Interviewer: How does a small helical protein hold on to a surface where greasy side chains lie among polar groups and exposed backbone? That is the problem at this site on the ricin B-type lectin domain of SNAI, a ribosome-inactivating protein from Sambucus nigra.

The target is: VEPLVTFIVGYKQMCLRENGENNFVWLEDCVLNRVQQEWALYGDGTIRVNSNRSLCVTSEDHEPSDLIVILKCEGSGNQRWVFNTNGTISNPNAKLLMDVAQRDVSLRKIILYRPTGNPNQQWITT

The starting 90-residue minibinder is: SNPPFDFIKEMIEDNKAKARKLLAEDDSDDKMKQVEEYIHLVDMGKIIKMIIKNHKDKLSDDQLKELNDMMKEYDKLLKKARKKVKKLLQ

A model of the two together, with the target as the first chain:
């Protein structure tokens, strides 16, 4: 079964972007066909870098405010994500949501945070 | 509430506002930034249309009609912005 290849659009209509293995993710202006903004959503709950599907969106410590990074896929709960019908993206193991830190895109910090109901926790796939 | 509809509607409203701001900007200020903003607004239009298409099953007929009508207005703003940008590049 083929994964869903998509952009992930969030706060301020900006797109989630990867910066390579062992680096953080952030939001930036959406650029059509920019490969760093393309994600492969797998049935196992992983969000993978589309250009290198051995790399997974990861939260290592599951603490509030923990930065989200790109690491090799290892099949752990650190790399399991749920796109919820309410527009949030959760890590069920951490029981926290993908969040744009402080509602401030200029900080370039995407974190796990408690549900707040605020727009900086809203996401949509293309 | 319908989160996909709310998200898409806000996307269109925000980008329409950006298009109107571009149209109102002084032609002598930061011409290349105005060109770059126009290109981005065109790309956002394409992205929004992809989102609508792929989330149609989460939208009522009335919601889909509203979003499509908003996109027609957005496309009209982009036509005006294109004319401005062509003039800036001359």

Designer: The binder's first helix lies against target residues including Val9, Gln13 and Ile124, while its second reaches from the loop containing Leu32 to Thr126. All structures and outcomes here come from computer prediction, with nothing measured in an assay. Each mutant is compared with the working design, the best one so far.

Interviewer: What does p.Phe7Leu do in the binder's first helix?

Designer: This mutant is expected to be a weaker binder. The phenylalanine packs against target Val9, Gly10, Gln122, Trp123 and Ile124, and with leucine no reliable binding arrangement emerges. A broad, flat ring probably covers this patch better than a smaller branched chain.

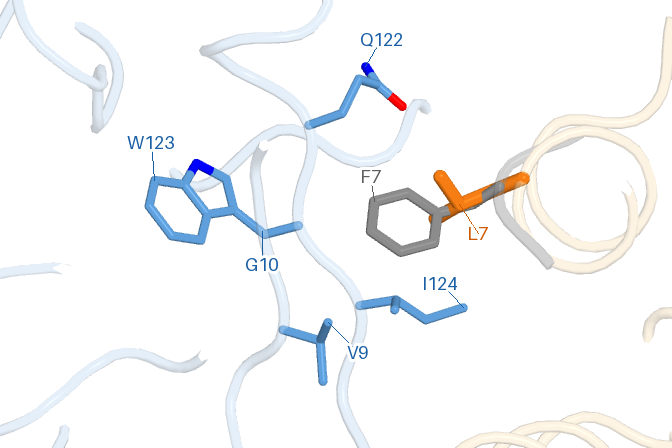
Binder p.Phe7Leu beside target Val9, Gly10, Gln122, Trp123 and Ile124, with the old side chain gray, the new one orange and target residues blue. Each close-up shows one of several predicted models, with close polar atoms joined by dashes; the text counts only contacts that most of the models share.

Interviewer: And p.Phe7Met with p.Asp14Tyr and p.His55Met?

Designer: The prediction is a much weaker binder, with no trustworthy placement. Besides the ring, it replaces the aspartate that hydrogen-bonds to target Gln13 and the histidine against target Ile124. Any of these could contribute.

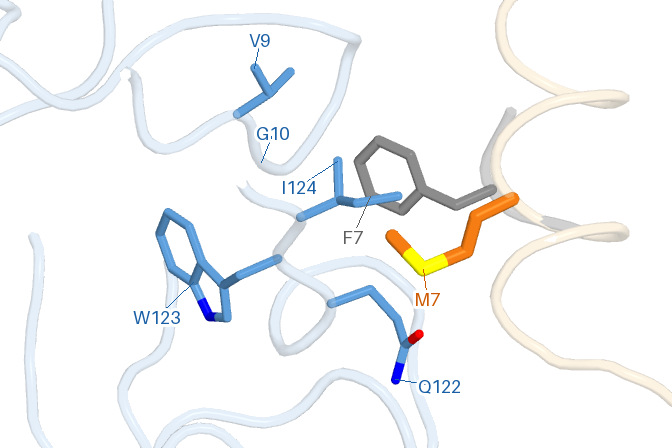
Binder p.Phe7Met near target Val9, Trp123 and Ile124.

Interviewer: What about p.Met50Lys, in the second helix?

Designer: It is expected to be a stronger binder and becomes the working design. Methionine only grazes target Leu32 and Thr126, whereas lysine packs against Thr126, although binder Ile47 loses its packing on target Cys30. Lysine may suit the spot because its long stem can pack while its charged tip stays in water.

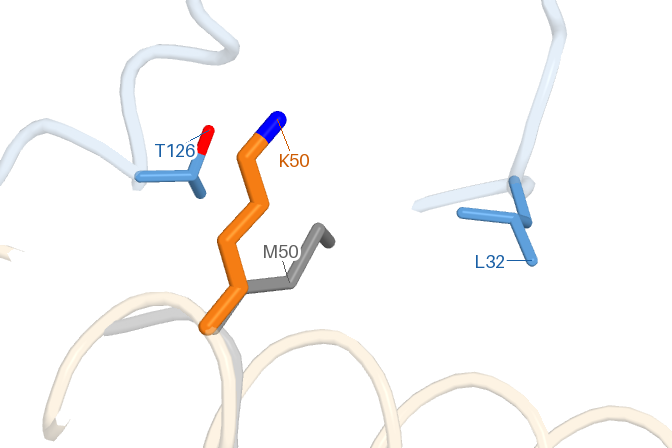
Binder p.Met50Lys with target Leu32 and Thr126.

Interviewer: How does p.Lys50Ala compare?

Designer: A far weaker binder is expected, and its position on the target becomes uncertain. A lone methyl group presumably cannot reach target Thr126 as lysine does, so Lys50 stays.

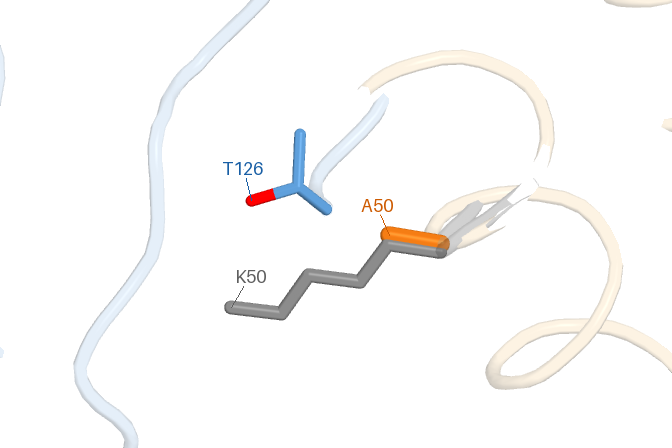
Binder p.Lys50Ala near target Thr126.

Interviewer: What happens with p.Ile47Leu?

Designer: Predicted binding is about the same. Leucine turns light touches on target Cys30, Leu32 and Thr126 into real packing, yet that brings no apparent benefit. The working design keeps isoleucine.

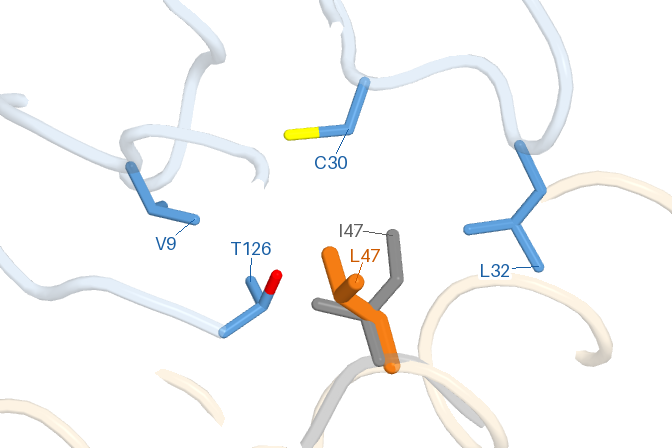
Binder p.Ile47Leu among target Val9, Cys30, Leu32 and Thr126.

Interviewer: Suppose p.Pro3Leu comes with p.Lys50Thr?

Designer: That pair is expected to make a weaker binder. Position 3, in the first helix, still packs on target Asn86, and position 50 on target Thr126, so the contacts don't explain the decline. Threonine lacks lysine's length and charge, but the two mutations cannot be separated here.

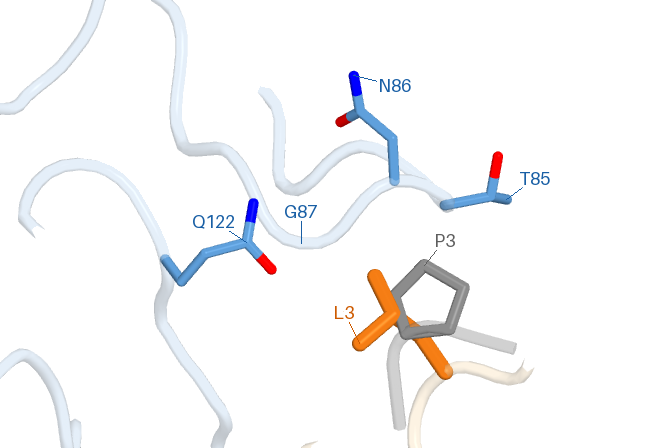
Binder p.Pro3Leu beside target Thr85, Asn86, Gly87 and Gln122.

Interviewer: Take p.Met11Ile, p.Met44Ser and p.Ile51Trp together.

Designer: They give what is expected to be a much weaker binder, without a dependable docked structure. Beforehand, binder Met11 rests on target Gln13, binder Met44 brushes target Gln13 and Cys30, and binder Ile51 packs on target Ile124 and Thr126. Tryptophan may be too bulky, though both methionines change as well.

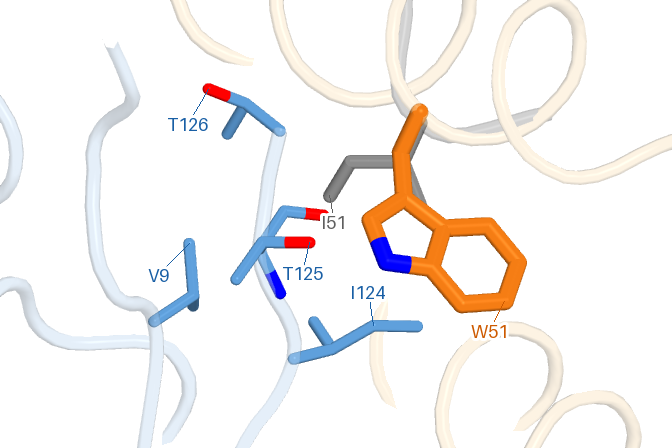
Binder p.Ile51Trp, laid onto the earlier design's pose, near target Val9, Ile124, Thr125 and Thr126.

Interviewer: And p.Ile51Met alone?

Designer: This too is predicted to be a far weaker binder, with no convincing placement. Methionine is hydrophobic like isoleucine but extends farther, which suggests limited room beside target Ile124 and Thr126.

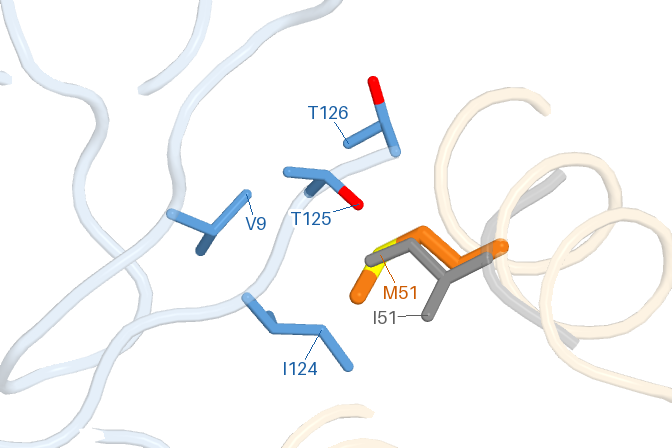
Binder p.Ile51Met near target Ile124, Thr125 and Thr126.

Interviewer: What does p.His40Gln bring to the second helix?

Designer: Essentially no change in expected binding. Histidine packs on target Asp29, while glutamine's amide instead hydrogen-bonds to the backbone of target Cys30. The exchange appears even, and His40 remains.

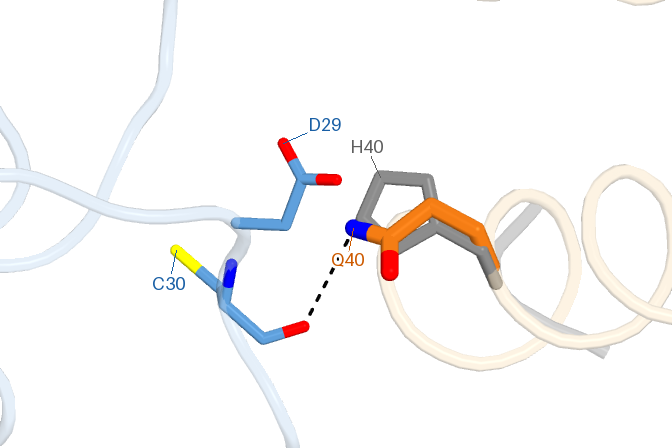
Binder p.His40Gln with target Asp29 and Cys30.

Interviewer: How about p.Met44Tyr, p.Lys50Asp and p.His55Phe?

Designer: The mutant is expected to be a much weaker binder, and its complex cannot be modelled with confidence. It reverses the charge beside target Thr126, removes histidine's polar nitrogens beside target Ile124, and adds a ring near target Gln13 and Cys30. Which matters most is unresolved.

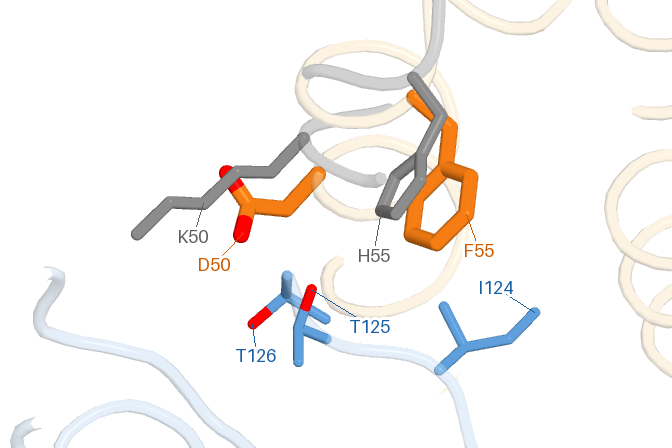
Binder p.His55Phe and p.Lys50Asp near target Ile124, Thr125 and Thr126.

Interviewer: What comes of p.Asp14Val with p.Asn54Arg?

Designer: A stronger binder is expected, and both mutations enter the working design. Valine gives up the hydrogen bond to target Gln13 but still packs there. Arginine keeps asparagine's hydrogen bond to the backbone of target Thr126 and adds packing on that residue and target Leu4. Binder Ile47 regains target Cys30, while binder Lys50 loses its packing on Thr126. Arginine's reach is a plausible benefit, but neither mutation is assessed alone.

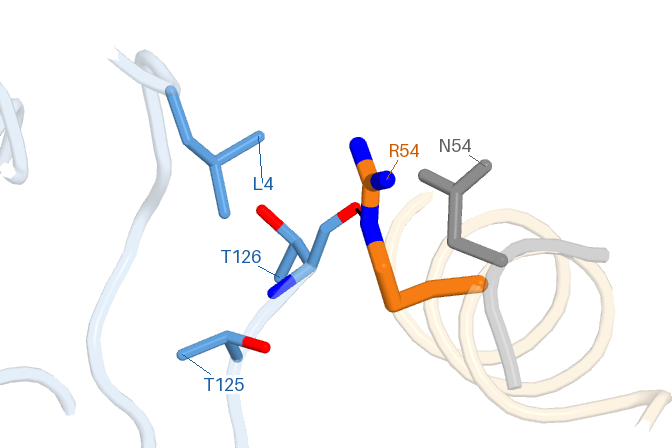
Binder p.Asn54Arg with target Leu4, Thr125 and Thr126.

Interviewer: And p.His55Asn, next door?

Designer: That is expected to be a much weaker binder. In the working design, histidine packs on target Ile124 and hydrogen-bonds to both the backbone and side chain of target Thr125. Asparagine hardly reaches either residue. Polarity alone seems insufficient without the ring's reach and geometry.

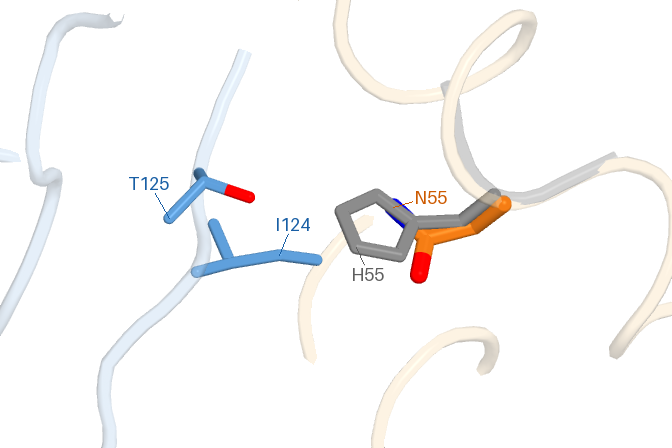
Binder p.His55Asn beside target Ile124 and Thr125.

Interviewer: What if p.Pro4Tyr, p.Asp43Phe and p.Met44Trp all add aromatic rings?

Designer: The predicted result is a far weaker binder. Proline only skims target Ile124, whereas tyrosine packs there and on target Thr85, and hydrogen-bonds to the backbone of target Asn84. Position 43 extends from target Leu32 to Cys30 and Val31, and position 44 from target Cys30 to Gln13, which also gains a hydrogen bond from binder Asn15. However, binder Phe7, His40 and Lys46 lose their packing on target Gln122, Asp29 and Leu32, respectively. The added bulk may shift the helices out of place.

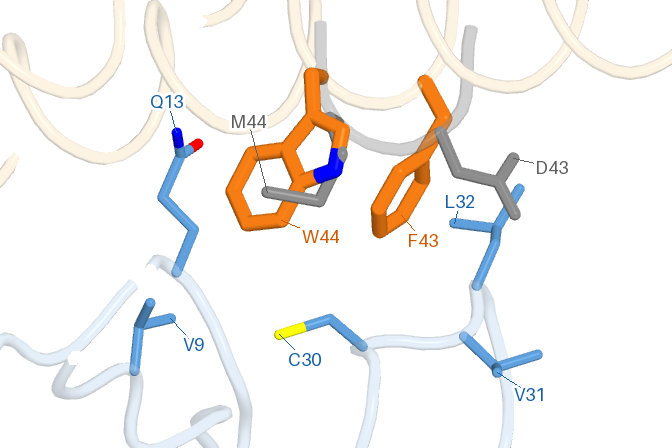
Binder p.Asp43Phe and p.Met44Trp near target Gln13, Cys30, Val31 and Leu32.

Interviewer: What does p.Ile51Ala do?

Designer: It yields what is expected to be a stronger binder, and is carried forward. Isoleucine's packing on target Ile124 and Thr126 gives way to faint contact with Thr125 and Thr126. Meanwhile, binder Asp43 gains a hydrogen bond to the backbone of target Leu32, and binder Lys50 packs on Thr126 again. A smaller side chain may let the second helix settle better, which also fits the methionine result.

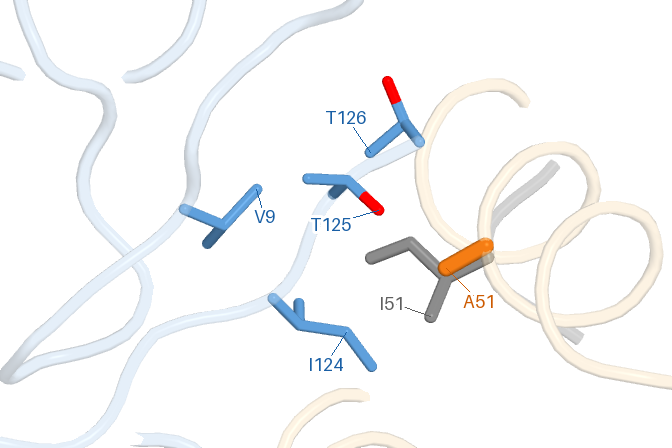
Binder p.Ile51Ala near target Val9, Ile124, Thr125 and Thr126.

Interviewer: How does p.Ile47Leu fare in this background?

Designer: Here it is expected to be a weaker binder. Isoleucine packs on target Cys30, and leucine adds the target's Phe7, Leu32 and Thr126. Those extra contacts don't account for the loss, but a previously neutral swap can evidently become costly as its surroundings change.

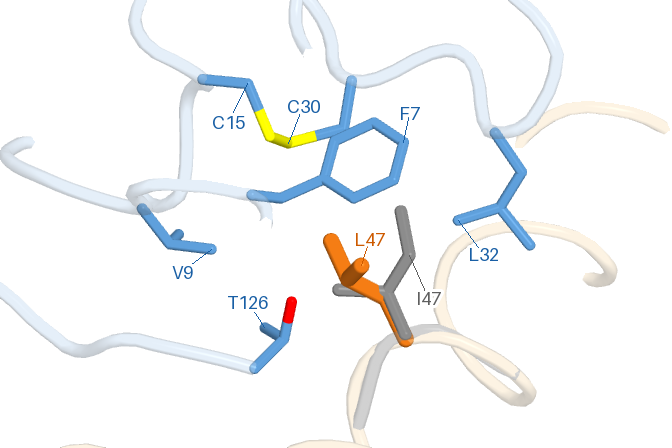
Binder p.Ile47Leu among target Phe7, Cys30, Leu32 and Thr126.

Interviewer: Consider p.Arg54Val with p.His55Val.

Designer: A much weaker binder is the prediction. Position 54 still packs on target Thr126 but loses the backbone hydrogen bond and target Leu4. Position 55 has no lasting target contact, and binder Met11 loses a contact it has by now made with target Val9. Valine's short side chain cannot hydrogen-bond, so this end of the helix probably loses its anchoring.

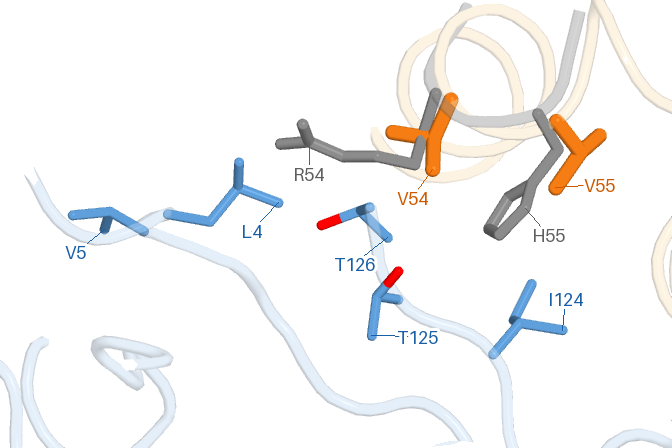
Binder p.Arg54Val and p.His55Val near target Leu4, Ile124, Thr125 and Thr126.

Interviewer: What about p.Asp43Glu with p.Ala51Leu?

Designer: Together they are expected to make a far weaker binder. Glutamate preserves aspartate's packing and backbone hydrogen bond at target Leu32, and leucine restores packing on target Ile124 and Thr126. Yet binder Phe7, Met11 and Val14 lose target Trp123, Val9 and Gln13, respectively. Refilling position 51 may lever the first helix away, although glutamate could contribute.

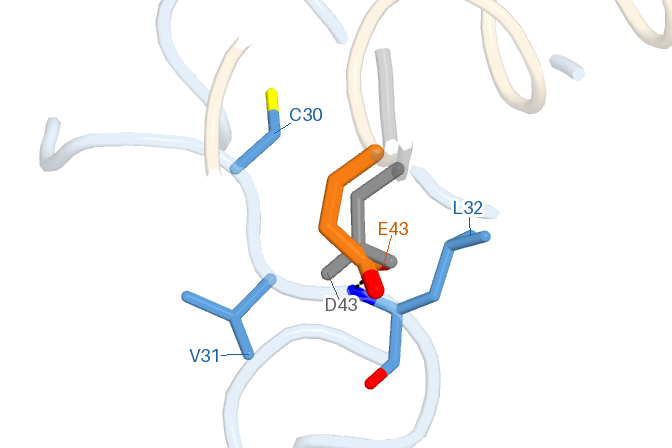
Binder p.Asp43Glu beside target Cys30, Val31 and Leu32.

Interviewer: And p.Asp43Thr, p.Lys46Val and p.Arg82Lys?

Designer: This mutant is expected to be a much stronger binder and becomes the working design. Threonine loses the hydrogen bond to target Leu32 but packs across Cys30, Val31 and Leu32. Valine packs on Leu32, as lysine does. Position 82, in the third helix, has no steady contact either way. Binder Ile47 gains the target's Phe7, while binder Met11 loses target Val9. Compact, uncharged side chains may suit this largely hydrophobic loop, though the gain belongs to the set.

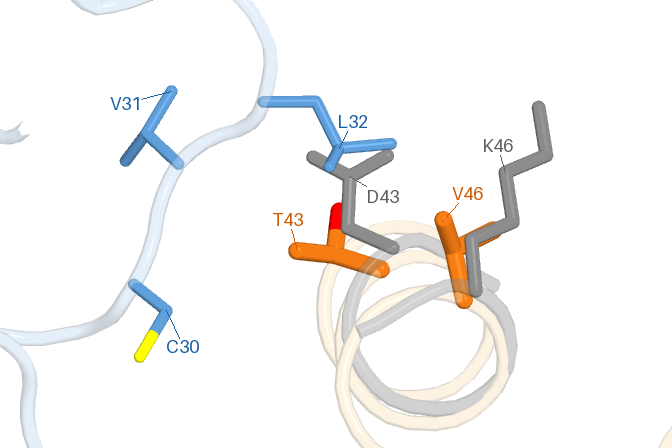
Binder p.Asp43Thr and p.Lys46Val with target Cys30, Val31 and Leu32.

Interviewer: What happens with p.Pro3Tyr and p.Val46Lys?

Designer: Expected binding is about level, so neither is kept. Tyrosine retains proline's contact with target Asn86, adds Gly87 and hydrogen-bonds to the backbone of target Trp123. Lysine packs on target Leu32 just as valine does. Valine may be dispensable, or the two mutations may offset each other.

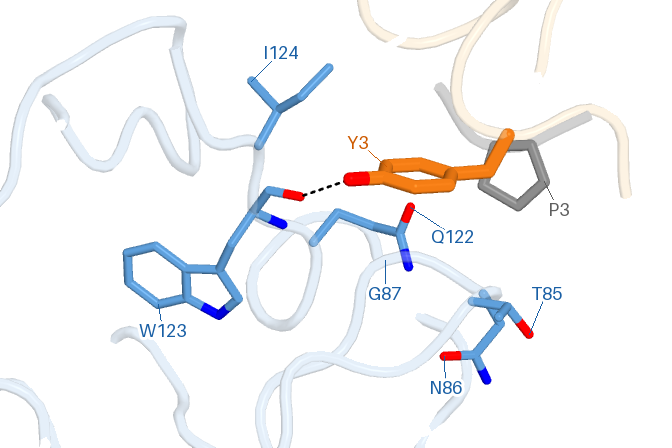
Binder p.Pro3Tyr near target Asn86, Gly87 and Trp123.

Interviewer: Which design comes out best overall?

Designer: The one carrying p.Asp14Val, p.Asp43Thr, p.Lys46Val, p.Met50Lys, p.Ile51Ala, p.Asn54Arg and p.Arg82Lys. It is expected to be a far stronger binder than the starting design, and its interface is predicted with confidence.

Its sequence is: SNPPFDFIKEMIEVNKAKARKLLAEDDSDDKMKQVEEYIHLVTMGVIIKKAIKRHKDKLSDDQLKELNDMMKEYDKLLKKAKKKVKKLLQ

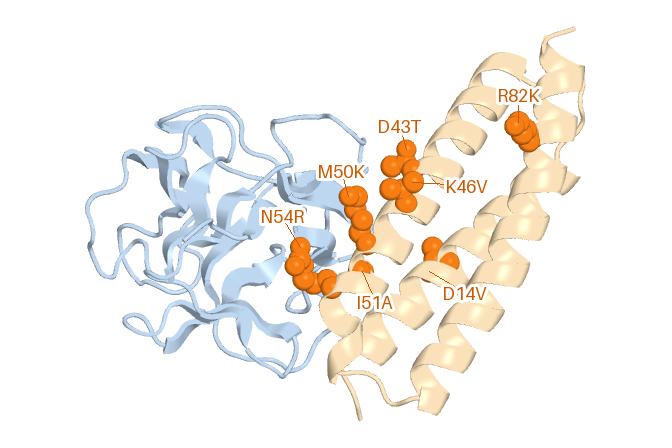
The whole final complex, with the target pale blue, the binder pale orange and side chains that differ from the start as orange spheres.

Interviewer: So what does this target want from a binder?

Designer: The predictions favor phenylalanine at binder position 7, covering target Val9, Gly10 and Gln122 through Ile124, and histidine at 55, packing on target Ile124 while hydrogen-bonding to Thr125. Near target Thr126, they favor long, positively charged side chains: lysine at 50 and, with less direct evidence, arginine at 54. Between those, position 51 does best with a small alanine.

Against the target loop from Cys30 to Leu32, the favored combination is compact threonine at 43, valine at 46 and isoleucine at 47, though lysine at 46 may also serve. Binder Met11 and Val14 cover target Gln13, where a hydrogen bond appears optional.

The predictions argue against losing the ring at 7, shortening 50 or 55, enlarging 51, or adding several aromatic rings at once. Above all, they discourage adding contacts for their own sake, since a side chain that touches more of this target can disturb the fit of its neighbours.